# Editing a nanobody against an ABC transporter domain

The target, an ABC transporter domain-containing protein from Bacillota: MLEVSHVSKKYRGCQQALEDVSLSVGPGEIVGIFGPNGAGKTTLLKCILGLLRYGFGSVTLDGQPITPKNIARLSFATCEHSFFPGLTAAGHRDFCAEHFPAFRAGRFQMLMDFFRLPEKRALRGFSTGQKNQFEVILALCQGADYILMDEPFAGNDVFNREDFYRVLLGILEPTETILLSTHLLEEVQHFISRAVLLRSGRIAGDVTTAALEERSQSLMDYVRSACGYEPGRVLQALERMDGGGEE

The starting binder, a 124-residue nanobody: AVQLQASGGGFVQPGGSLRLSCAASGFAVSDFVMGWFRQAPGKEREFVSYIDTDGGRTYYADSVKGRFTISRDNSKNTVYLQMNSLRAEDTATYYCAKGLHPLLLPLPEDEDYWGQGTQVTVSS

Folding the sequences together gives this model.
């Protein structure tokens, strides 16, 4: 159980990036975190991972604070790229196998083949799209229980993201949990089991897809009712920002 | 408050040596992955080295491997970077950072984790 309890974060000289955010995520959930840029999605993920300091609240994993002893249970895919540019993909595989006891070597090779990534080239030589794909591979293969993704595949227009998510549903272990931040609802609507809406650093909604199905409500209608504006306007704004990530 | 203070920079001739220090407060350096980054004028901040929590396993960027050595003194709560065989291209501001594991060291854009660096200038 990943517990975010009353987390608040303020950048120096800025307004609150997160204000009193509480979120509990159990094993096997696939959570979509939605909202426009500036809503606090990246800030929330980084606070969970201990990459950003927060002034109030707590983050716990099974009742324990996040420390070097338990951080291997969390992984992170980011467009800011955390990999070692001087290593090859095979070099990263060997590094991760040594540092992470639960590293998924078979999955690593399968995903390398799926994305057709070069195995003998240093990552410095990858295209931006290839680098973003490799970040996702590392996060999925670390052997973490909670896999965090911040706008995965931003700037990757070459492959069908929906097809990848359908493949991913087939290979995830039942206890693997995903927290996926995005502003592109249509790409992930059939992948997620729970939607969490962020607006201005606060949770504006939190619902399972099962609950939406029971009341015959689409995710898009839920976003409209919870946010008080048409999903098309949100989608249009997000598309402008995402379209800037081409290679 | 958690703070990292890098020091020990200066002017040195090519082929010379410097030892940088990173004093930490608010946490124990033995409990975290500790790393060094550097930024030359007009360039992006780049990874230099890290030292892991248990066993003290180290990793180095190719550009410094064999010349730089990272180490940790838990009694002084301090991380060191021994820089030997310095070259002009090593001229930069050097920063230290803490992380929870090797792939989660602070990203260059995460200003909350970056304090004042120490300037290293290698010139003939």
């Amino acid at each position: 159980m990943l517990e975010v309890s009353h987390v608040s974060k303020k950048y120096r000289g800025c307004q609150q990036a997160l204000e009193d955010v509480s979120l509990s995520v159990g094993p096997g959930e696939i959570v979509g975190i939605f909202g426009p840029n500036g809503a606090g999605k990246t800030t929330l993920l980084k606070c969970i991972l201990g990459l950003l300091r927060y002034g109030f609240g707590s983050v716990t994993l099974d009742g324990q604070p996040i420390t070097p002893k338990n951080i291997a249970r969390l992984s992170f895919a980011t467009c800011e790229h955390s990999f070692f540019p001087g290593l090859t993909a095979a070099g990263h595989r060997d590094f991760c196998a040594e540092h992470f006891p639960a590293f998924r070597a078979g999955r690593f090779q399968m995903l390398m083949d799926f994305f057709r990534l070069p195995e003998k080239r240093a990552l410095r030589g990858f295209s931006t799209g290839q680098k973003n794909q490799f970040e996702v591979i590392l996060a999925l293969c670390q052997g973490a229980d909670y896999i965090l993704m911040d706008e995965p595949f931003a700037g990757n227009d070459v492959f069908n993201r929906e097809d990848f998510y359908r493949v991913l549903l087939g290979i995830l272990e039942p206890t693997e949990t995903i927290l996926l931040s995005t502003h592109l609802l249509e790409e992930v609507q059939h992948f997620i089991s729970r939607a969490v809406l962020l607006r201005s650093g606060r949770i504006a909604g939190d619902v399972t897809t099962a609950a939406l199905e029971e009341r015959s409500q689409s995710l898009m209608d839920y976003v409209r009712s919870a946010c008080g504006y048409e999903p098309g306007r949100v989608l249009q704004a997000l598309e402008r920002m995402d379209g800037g990530g081409e290679e | 408050a958690v703070q990292l203070q890098a020091s020990g920079g200066g002017f040195v001739q090519p082929g010379g040596s410097l030892r940088l220090s990173c004093a930490a407060s608010g946490f124990a350096v033995s409990d975290f992955v500790m790393g060094w980054f550097r930024q030359a004028p007009g360039k992006e901040r780049e990874f230099v080295s890290y030292i892991d929590t248990d066993g003290g396993r180290t990793y180095y960027a190719d550009s410094v491997k064999g010349r730089f050595t990272i180490s940790r003194d838990n009694s002084k709560n301090t991380v060191y970077l021994q820089m030997n065989s310095l070259r002009a291209e090593d001229t930069a501001t050097y920063y230290c950072a803490k992380g929870l594991h090797p792939l989660l060291l602070p990203l260059p854009e995460d200003e909350d984790y970056w304090g004042q660096g120490t300037q290293v200038t290698v010139s003939s």

The site on the target combined hydrophobic residues, including Leu51, Ile71, Phe84, Phe95 and Phe100, with polar ones such as Glu98, His99 and Gln142. All structures and changes in binding described here were computed, not measured.

Numbering runs sequentially along each chain rather than by an antibody scheme. Edited residues belong to the binder, and the residues they touch belong to the target. Each design was built on the current lead, initially the starting nanobody, and its edits were kept only if it took over.

1. Histidine 101 to tyrosine was paired with tyrosine 113 to leucine, both in the CDR3 loop. His101 had rested against Ile71 and Phe100, while Tyr113 had lain along Leu51 to Arg53, hydrogen-bonding to the backbone there. With these edits, predicted association deteriorated sharply. No reliable complex emerged, so the loss could not be assigned to either.

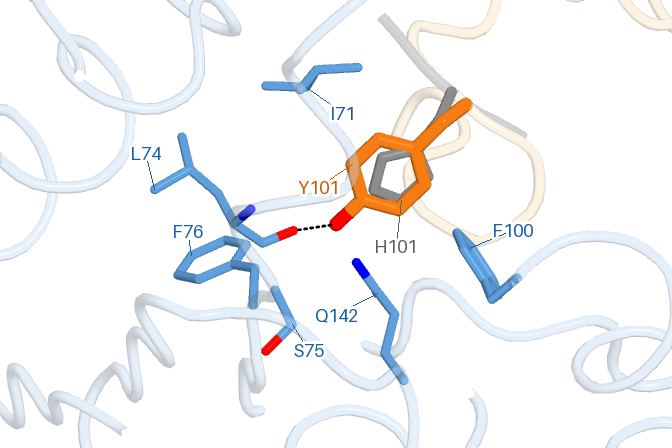
Histidine 101 to tyrosine, with the old side chain gray, the new one orange, and target residues including Ile71, Phe100 and Gln142 blue. In every panel, a dashed line is a polar contact in that particular model; the text follows the consensus of the predictions, so the two can differ.

2. Phenylalanine 32 to isoleucine, in CDR1, accompanied leucine 103 to isoleucine, in CDR3. Phe32 had touched Pro68; Leu103 had met Phe84 and Phe95, its backbone hydrogen-bonded to Ser82. This design was predicted to bind far less tightly than the current lead. Its placement was uncertain, leaving no contacts to explain why.

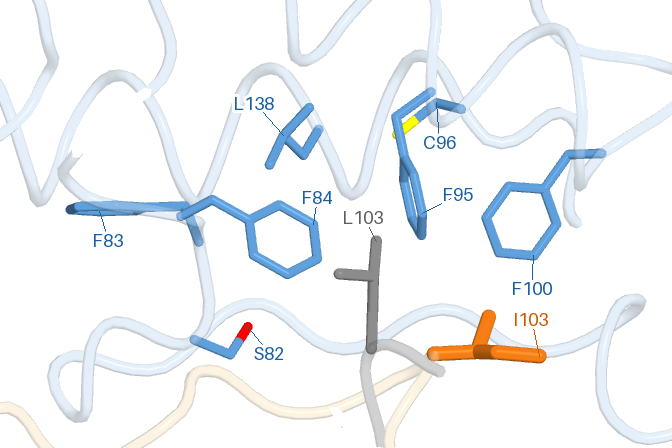
Leucine 103 to isoleucine near the target's Ser82, Phe84 and Phe95.

3. Leucine 100 to valine and aspartate 112 to tryptophan both altered CDR3. Leu100 had covered Thr67, Pro68 and Ile71, and Asp112 had formed a salt bridge with Lys9. Together they reduced predicted affinity. The binder shifted: Val100 reached only Ile71, and Trp112 merely grazed Gly50. The shorter reach and missing salt bridge probably outweighed new hydrogen bonds from the binder's His101.

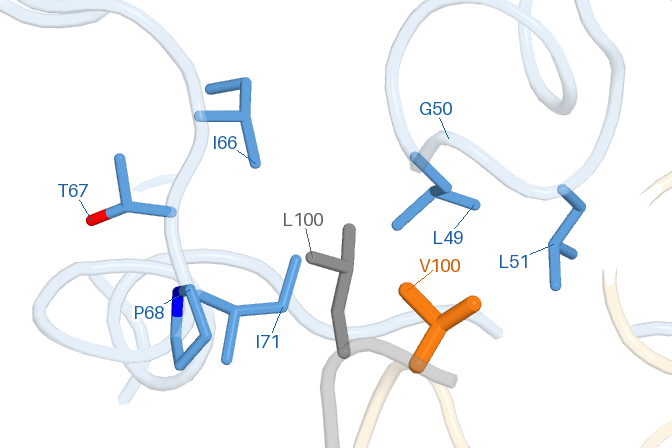
Leucine 100 to valine beside the target's Thr67, Pro68 and Ile71.

4. Arginine 57 to asparagine, in CDR2, came with leucine 104 to valine, in CDR3. Arg57 had made a salt bridge to Glu98 and a hydrogen bond to His99; Leu104 had touched Leu51, Ile71 and Phe76. The prediction was a poorer binder than the current lead. Both side chains became shorter and may have lost their partners, but no dependable structure showed this.

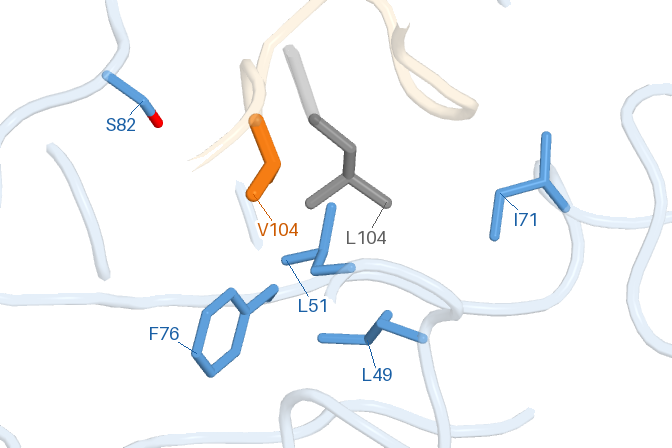
Leucine 104 to valine near the target's Leu51, Ile71 and Phe76.

5. Histidine 101 to glutamate joined aspartate 110 to arginine in CDR3. His101 had contacted Ile71 and Phe100, whereas Asp110 had no lasting partner. The computed effect was to weaken binding greatly. The complex could not be modelled with confidence, though a negative charge among those hydrophobic neighbors would plausibly be costly.

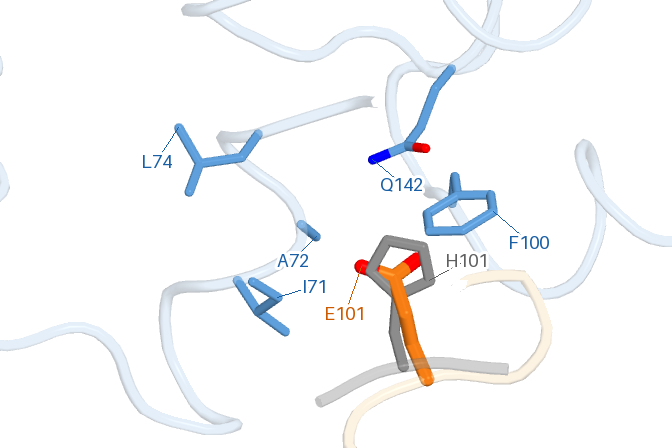
Histidine 101 to glutamate beside the target's Ile71, Phe100 and Gln142.

6. Aspartate 52 to glutamate, in CDR2, was combined with leucine 100 to alanine. Asp52 had hydrogen-bonded to His99, and Leu100 had spanned Thr67, Pro68 and Ile71. With this pair, modelled association became much worse, and no trustworthy arrangement was found. Alanine may have removed useful packing, or the longer glutamate may have misplaced the hydrogen bond.

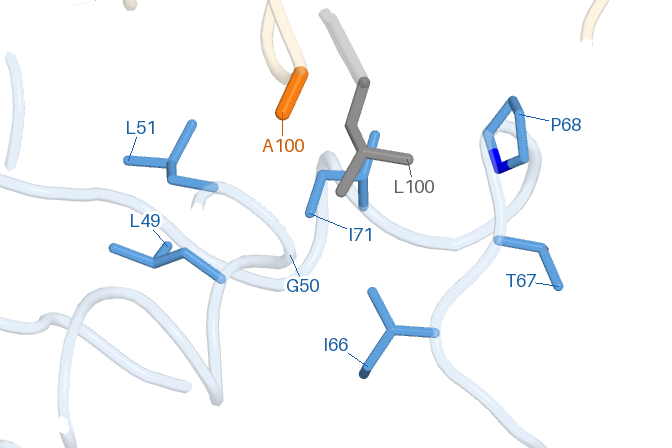
Leucine 100 to alanine near the target's Thr67, Pro68 and Ile71.

7. Tyrosine 59 to phenylalanine, in CDR2, accompanied proline 106 to asparagine, in CDR3. Tyr59 had leaned on Phe84, and Pro106 had made no persistent contact. The design was predicted to bind more tightly and became the current lead. Phe59 reached Leu87 and Phe95 as well as Phe84, suggesting that a ring without a hydroxyl suited this oily patch. Asn106 found no steady partner, but replacing the rigid proline may have let the loop adjust. The binder's Arg57 also traded its salt bridge with the target's Glu98 for a hydrogen bond to that residue's backbone.

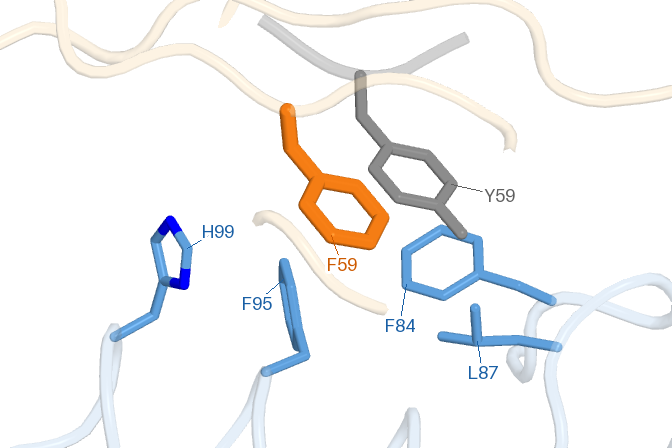
Tyrosine 59 to phenylalanine beside the target's Phe84, Leu87 and Phe95.

8. Leucine 100 to threonine came with aspartate 110 to glutamate. Leu100 had covered Thr67, Pro68 and Ile71, and Asp110 had by now acquired a hydrogen bond to the Arg53 backbone. The pair lowered computed affinity. Thr100 lost Thr67, while Glu110 gained a salt bridge to Lys9 and contacts with Leu51 and Leu52. Those gains perhaps could not offset a smaller, more polar residue at 100.

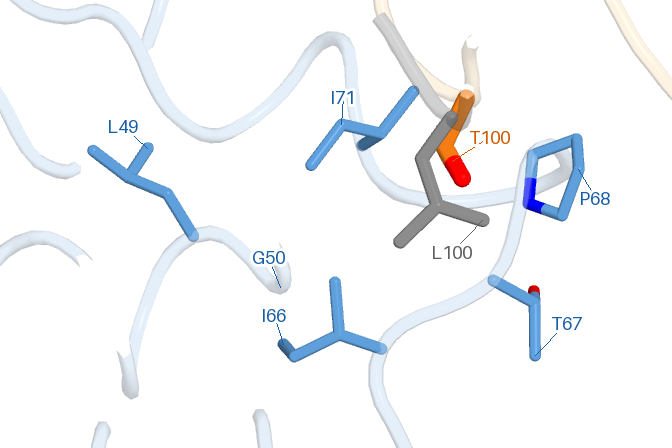
Leucine 100 to threonine near the target's Thr67, Pro68 and Ile71.

9. Arginine 57 to tyrosine was paired with leucine 103 to tyrosine. Arg57 had engaged His99 and the Glu98 backbone; Leu103 had sat among Phe84, Phe95 and Phe100. This was expected to be a much poorer binder than the current lead. Tyr57 still hydrogen-bonded to Glu98, and Tyr103 extended to His92, Cys96 and Leu138, yet binder residues 101, 102 and 104 each lost an earlier contact. The larger ring may have crowded the pocket and displaced the loop.

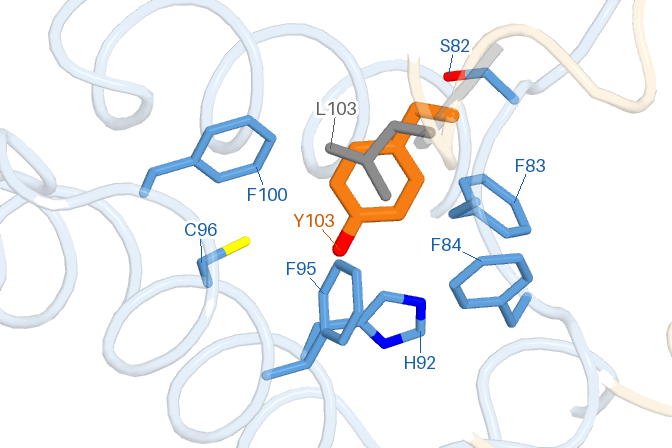
Leucine 103 to tyrosine among the target's Phe84, His92, Phe95 and Phe100.

10. Histidine 101 to tryptophan joined proline 108 to leucine in CDR3. His101 had touched Ile71 and Phe100 and hydrogen-bonded to Gln142 and the Leu74 backbone; Pro108 had rested on Leu51. The edits strengthened predicted binding, and both were carried forward. Trp101 gave up the Leu74 bond but kept the other contacts and added packing against Ala72 and Gln142. Leu108 only brushed Leu51, while the binder's Asn106 gained a hydrogen bond to the target's Ser82 backbone. Tryptophan's broad ring and hydrogen-bond donor plausibly suited this partly polar site, though removing the proline may also have helped.

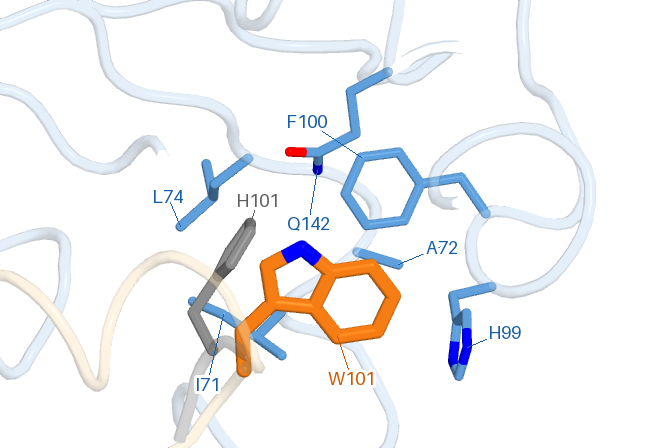
Histidine 101 to tryptophan beside the target's Ile71, Ala72, Phe100 and Gln142.

11. Leucine 103 to tyrosine was combined with tyrosine 113 to threonine. Leu103 had contacted Ser82, Phe84, Phe95 and Phe100; Tyr113 had touched Leu51 and hydrogen-bonded to the Gly50 backbone. With these edits, predicted association fell steeply. Thr113 had no stable contact, Tyr103 again reached His92 and Cys96, and the binder's Trp101 lost the target's Gln142. Crowding at 103, a lost anchor at 113, or both could have been responsible.

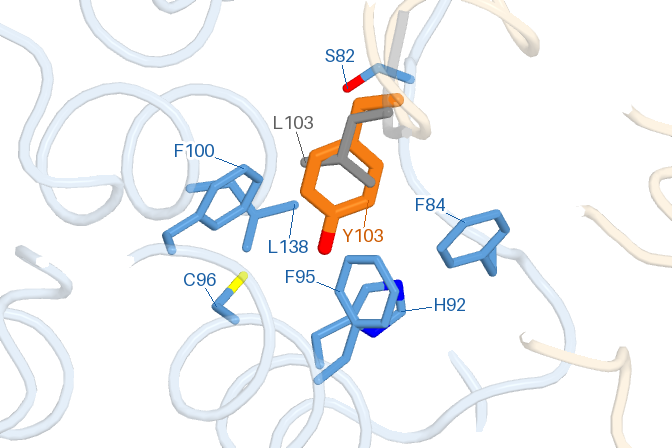
Leucine 103 to tyrosine near the target's Phe84, Phe95, Cys96 and Leu138.

12. Tyrosine 50 to leucine and arginine 57 to lysine both altered CDR2. Tyr50 had touched Phe95 and hydrogen-bonded to His99; Arg57 had lain against Glu98 and His99, bonding to the Glu98 backbone. The design was predicted to bind more tightly and became the current lead. Leu50 only skimmed Phe84 and His99, and Lys57 kept the Glu98 contacts. The binder's Asp52 gained a hydrogen bond to the target's His99, while its Pro102 and Leu103 reached the target's Phe95 and Leu138, respectively. Smaller side chains may have let these residues settle closer.

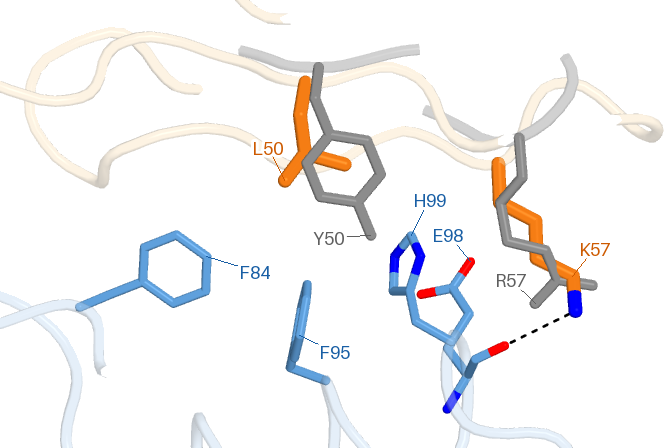
Tyrosine 50 to leucine and arginine 57 to lysine near the target's Phe84, Phe95, Glu98 and His99.

13. Lysine 57 to glutamate accompanied phenylalanine 59 to tryptophan. Lys57 had engaged Glu98, and Phe59 had covered Phe84, Leu87 and Phe95. The combination greatly reduced computed affinity. No convincing complex was obtained, so repulsion from Glu98 and excess bulk at 59 remained only possible explanations.

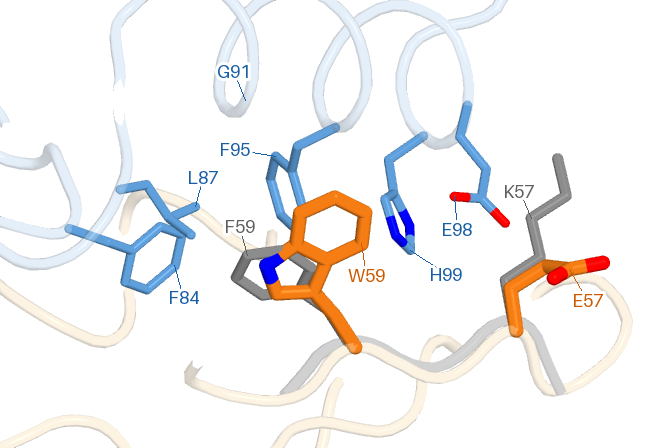
Lysine 57 to glutamate and phenylalanine 59 to tryptophan near the target's Phe84, Leu87, Phe95 and Glu98.

14. Leucine 100 to threonine came with leucine 108 to phenylalanine. Leu100 had spanned Thr67, Pro68 and Ile71, while Leu108 had scarcely met Leu51. The prediction was a far poorer binder than the current lead. Phe108 settled onto Leu51, but Thr100 retained only Pro68, and the binder's Leu104 also lost the target's Ile71. Thinner hydrophobic packing around Ile71 was a likely contributor.

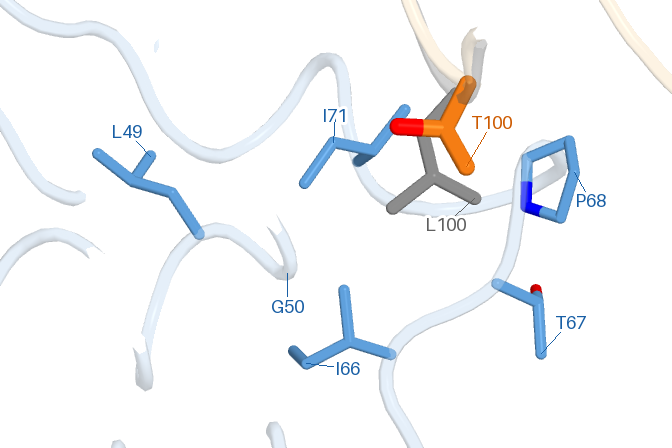
Leucine 100 to threonine beside the target's Thr67, Pro68 and Ile71.

15. Leucine 103 to isoleucine joined leucine 107 to tyrosine in CDR3. Leu103 had touched Ser82, Phe84, Phe95, Phe100 and Leu138; Leu107 had met Leu51, Phe76, Thr78, Glu80 and Ser82. The modelled effect was to weaken binding substantially. Ile103 lost Phe100 and Leu138, perhaps because isoleucine branches nearer the backbone. Tyr107 lost Phe76, and its new hydrogen bonds to the backbone of His81 and Ser82 apparently did not compensate.

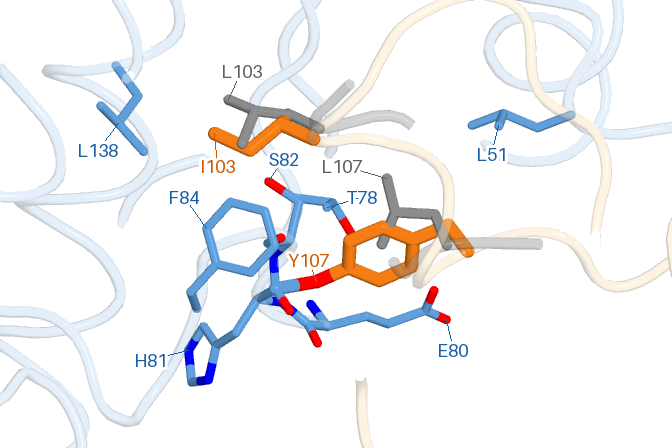
Leucine 103 to isoleucine and leucine 107 to tyrosine near the target's His81, Ser82, Phe84 and Leu138.

16. Phenylalanine 59 to tryptophan was paired with leucine 107 to tryptophan. Phe59 had rested on Phe84, Leu87 and Phe95, and Leu107 on Leu51, Phe76, Thr78, Glu80 and Ser82. With both edits, predicted association deteriorated severely. Trp59 lost Phe84, and Trp107 reached Lys46 but left Phe76, Thr78 and Ser82. The binder's Trp101 also parted from the target's Gln142, suggesting that the added bulk disturbed the wider fit.

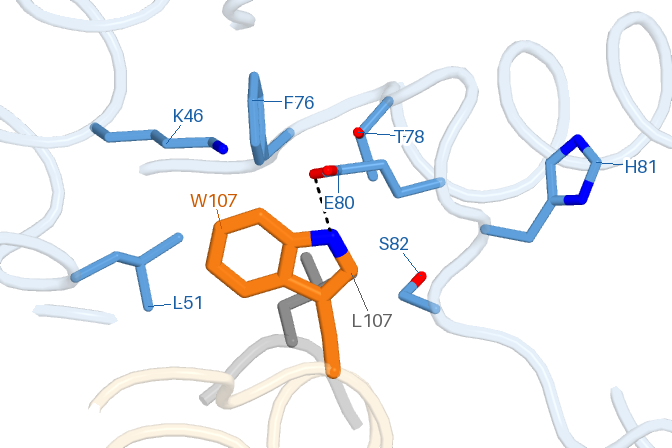
Leucine 107 to tryptophan beside the target's Lys46, Leu51, Phe76 and Glu80.

The best overall was design 12, predicted to bind far better than the start, with a confidently modelled interface. It carried tyrosine 50 to leucine, arginine 57 to lysine, tyrosine 59 to phenylalanine, histidine 101 to tryptophan, proline 106 to asparagine and proline 108 to leucine.

Its sequence: AVQLQASGGGFVQPGGSLRLSCAASGFAVSDFVMGWFRQAPGKEREFVSLIDTDGGKTFYADSVKGRFTISRDNSKNTVYLQMNSLRAEDTATYYCAKGLWPLLLNLLEDEDYWGQGTQVTVSS

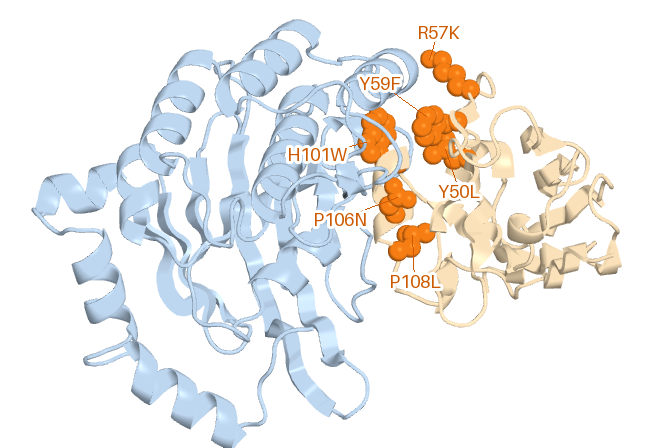
The whole final complex, with the target pale blue, the binder pale orange, and side chains that differ from the start as orange spheres.

The predictions favored a closely fitted hydrophobic CDR3, although paired edits made each single-position preference an inference. Leucine suited binder position 100, against the target's Pro68 and Ile71; position 103, among its Phe84, Phe95 and Phe100; and positions 104 and 107, around its Leu51. At 101, tryptophan combined broad packing with a hydrogen bond to the target's Gln142. The binder's Asn106 and Tyr113 added hydrogen bonds to the target's backbone.

In CDR2, the favored combination was phenylalanine at 59 on the target's Phe84, Leu87 and Phe95, lysine at 57 beside its Glu98, aspartate at 52 bonded to its His99, and leucine at 50.

The predictions disfavored designs with smaller residues at 100 or 104, isoleucine or tyrosine at 103, tryptophan at 59, large aromatics at 107, negative charge at 57 or 101, or loss of the tyrosine at 113. Against this target, extra contacts from one side chain seemed to matter less than keeping its neighbors well seated.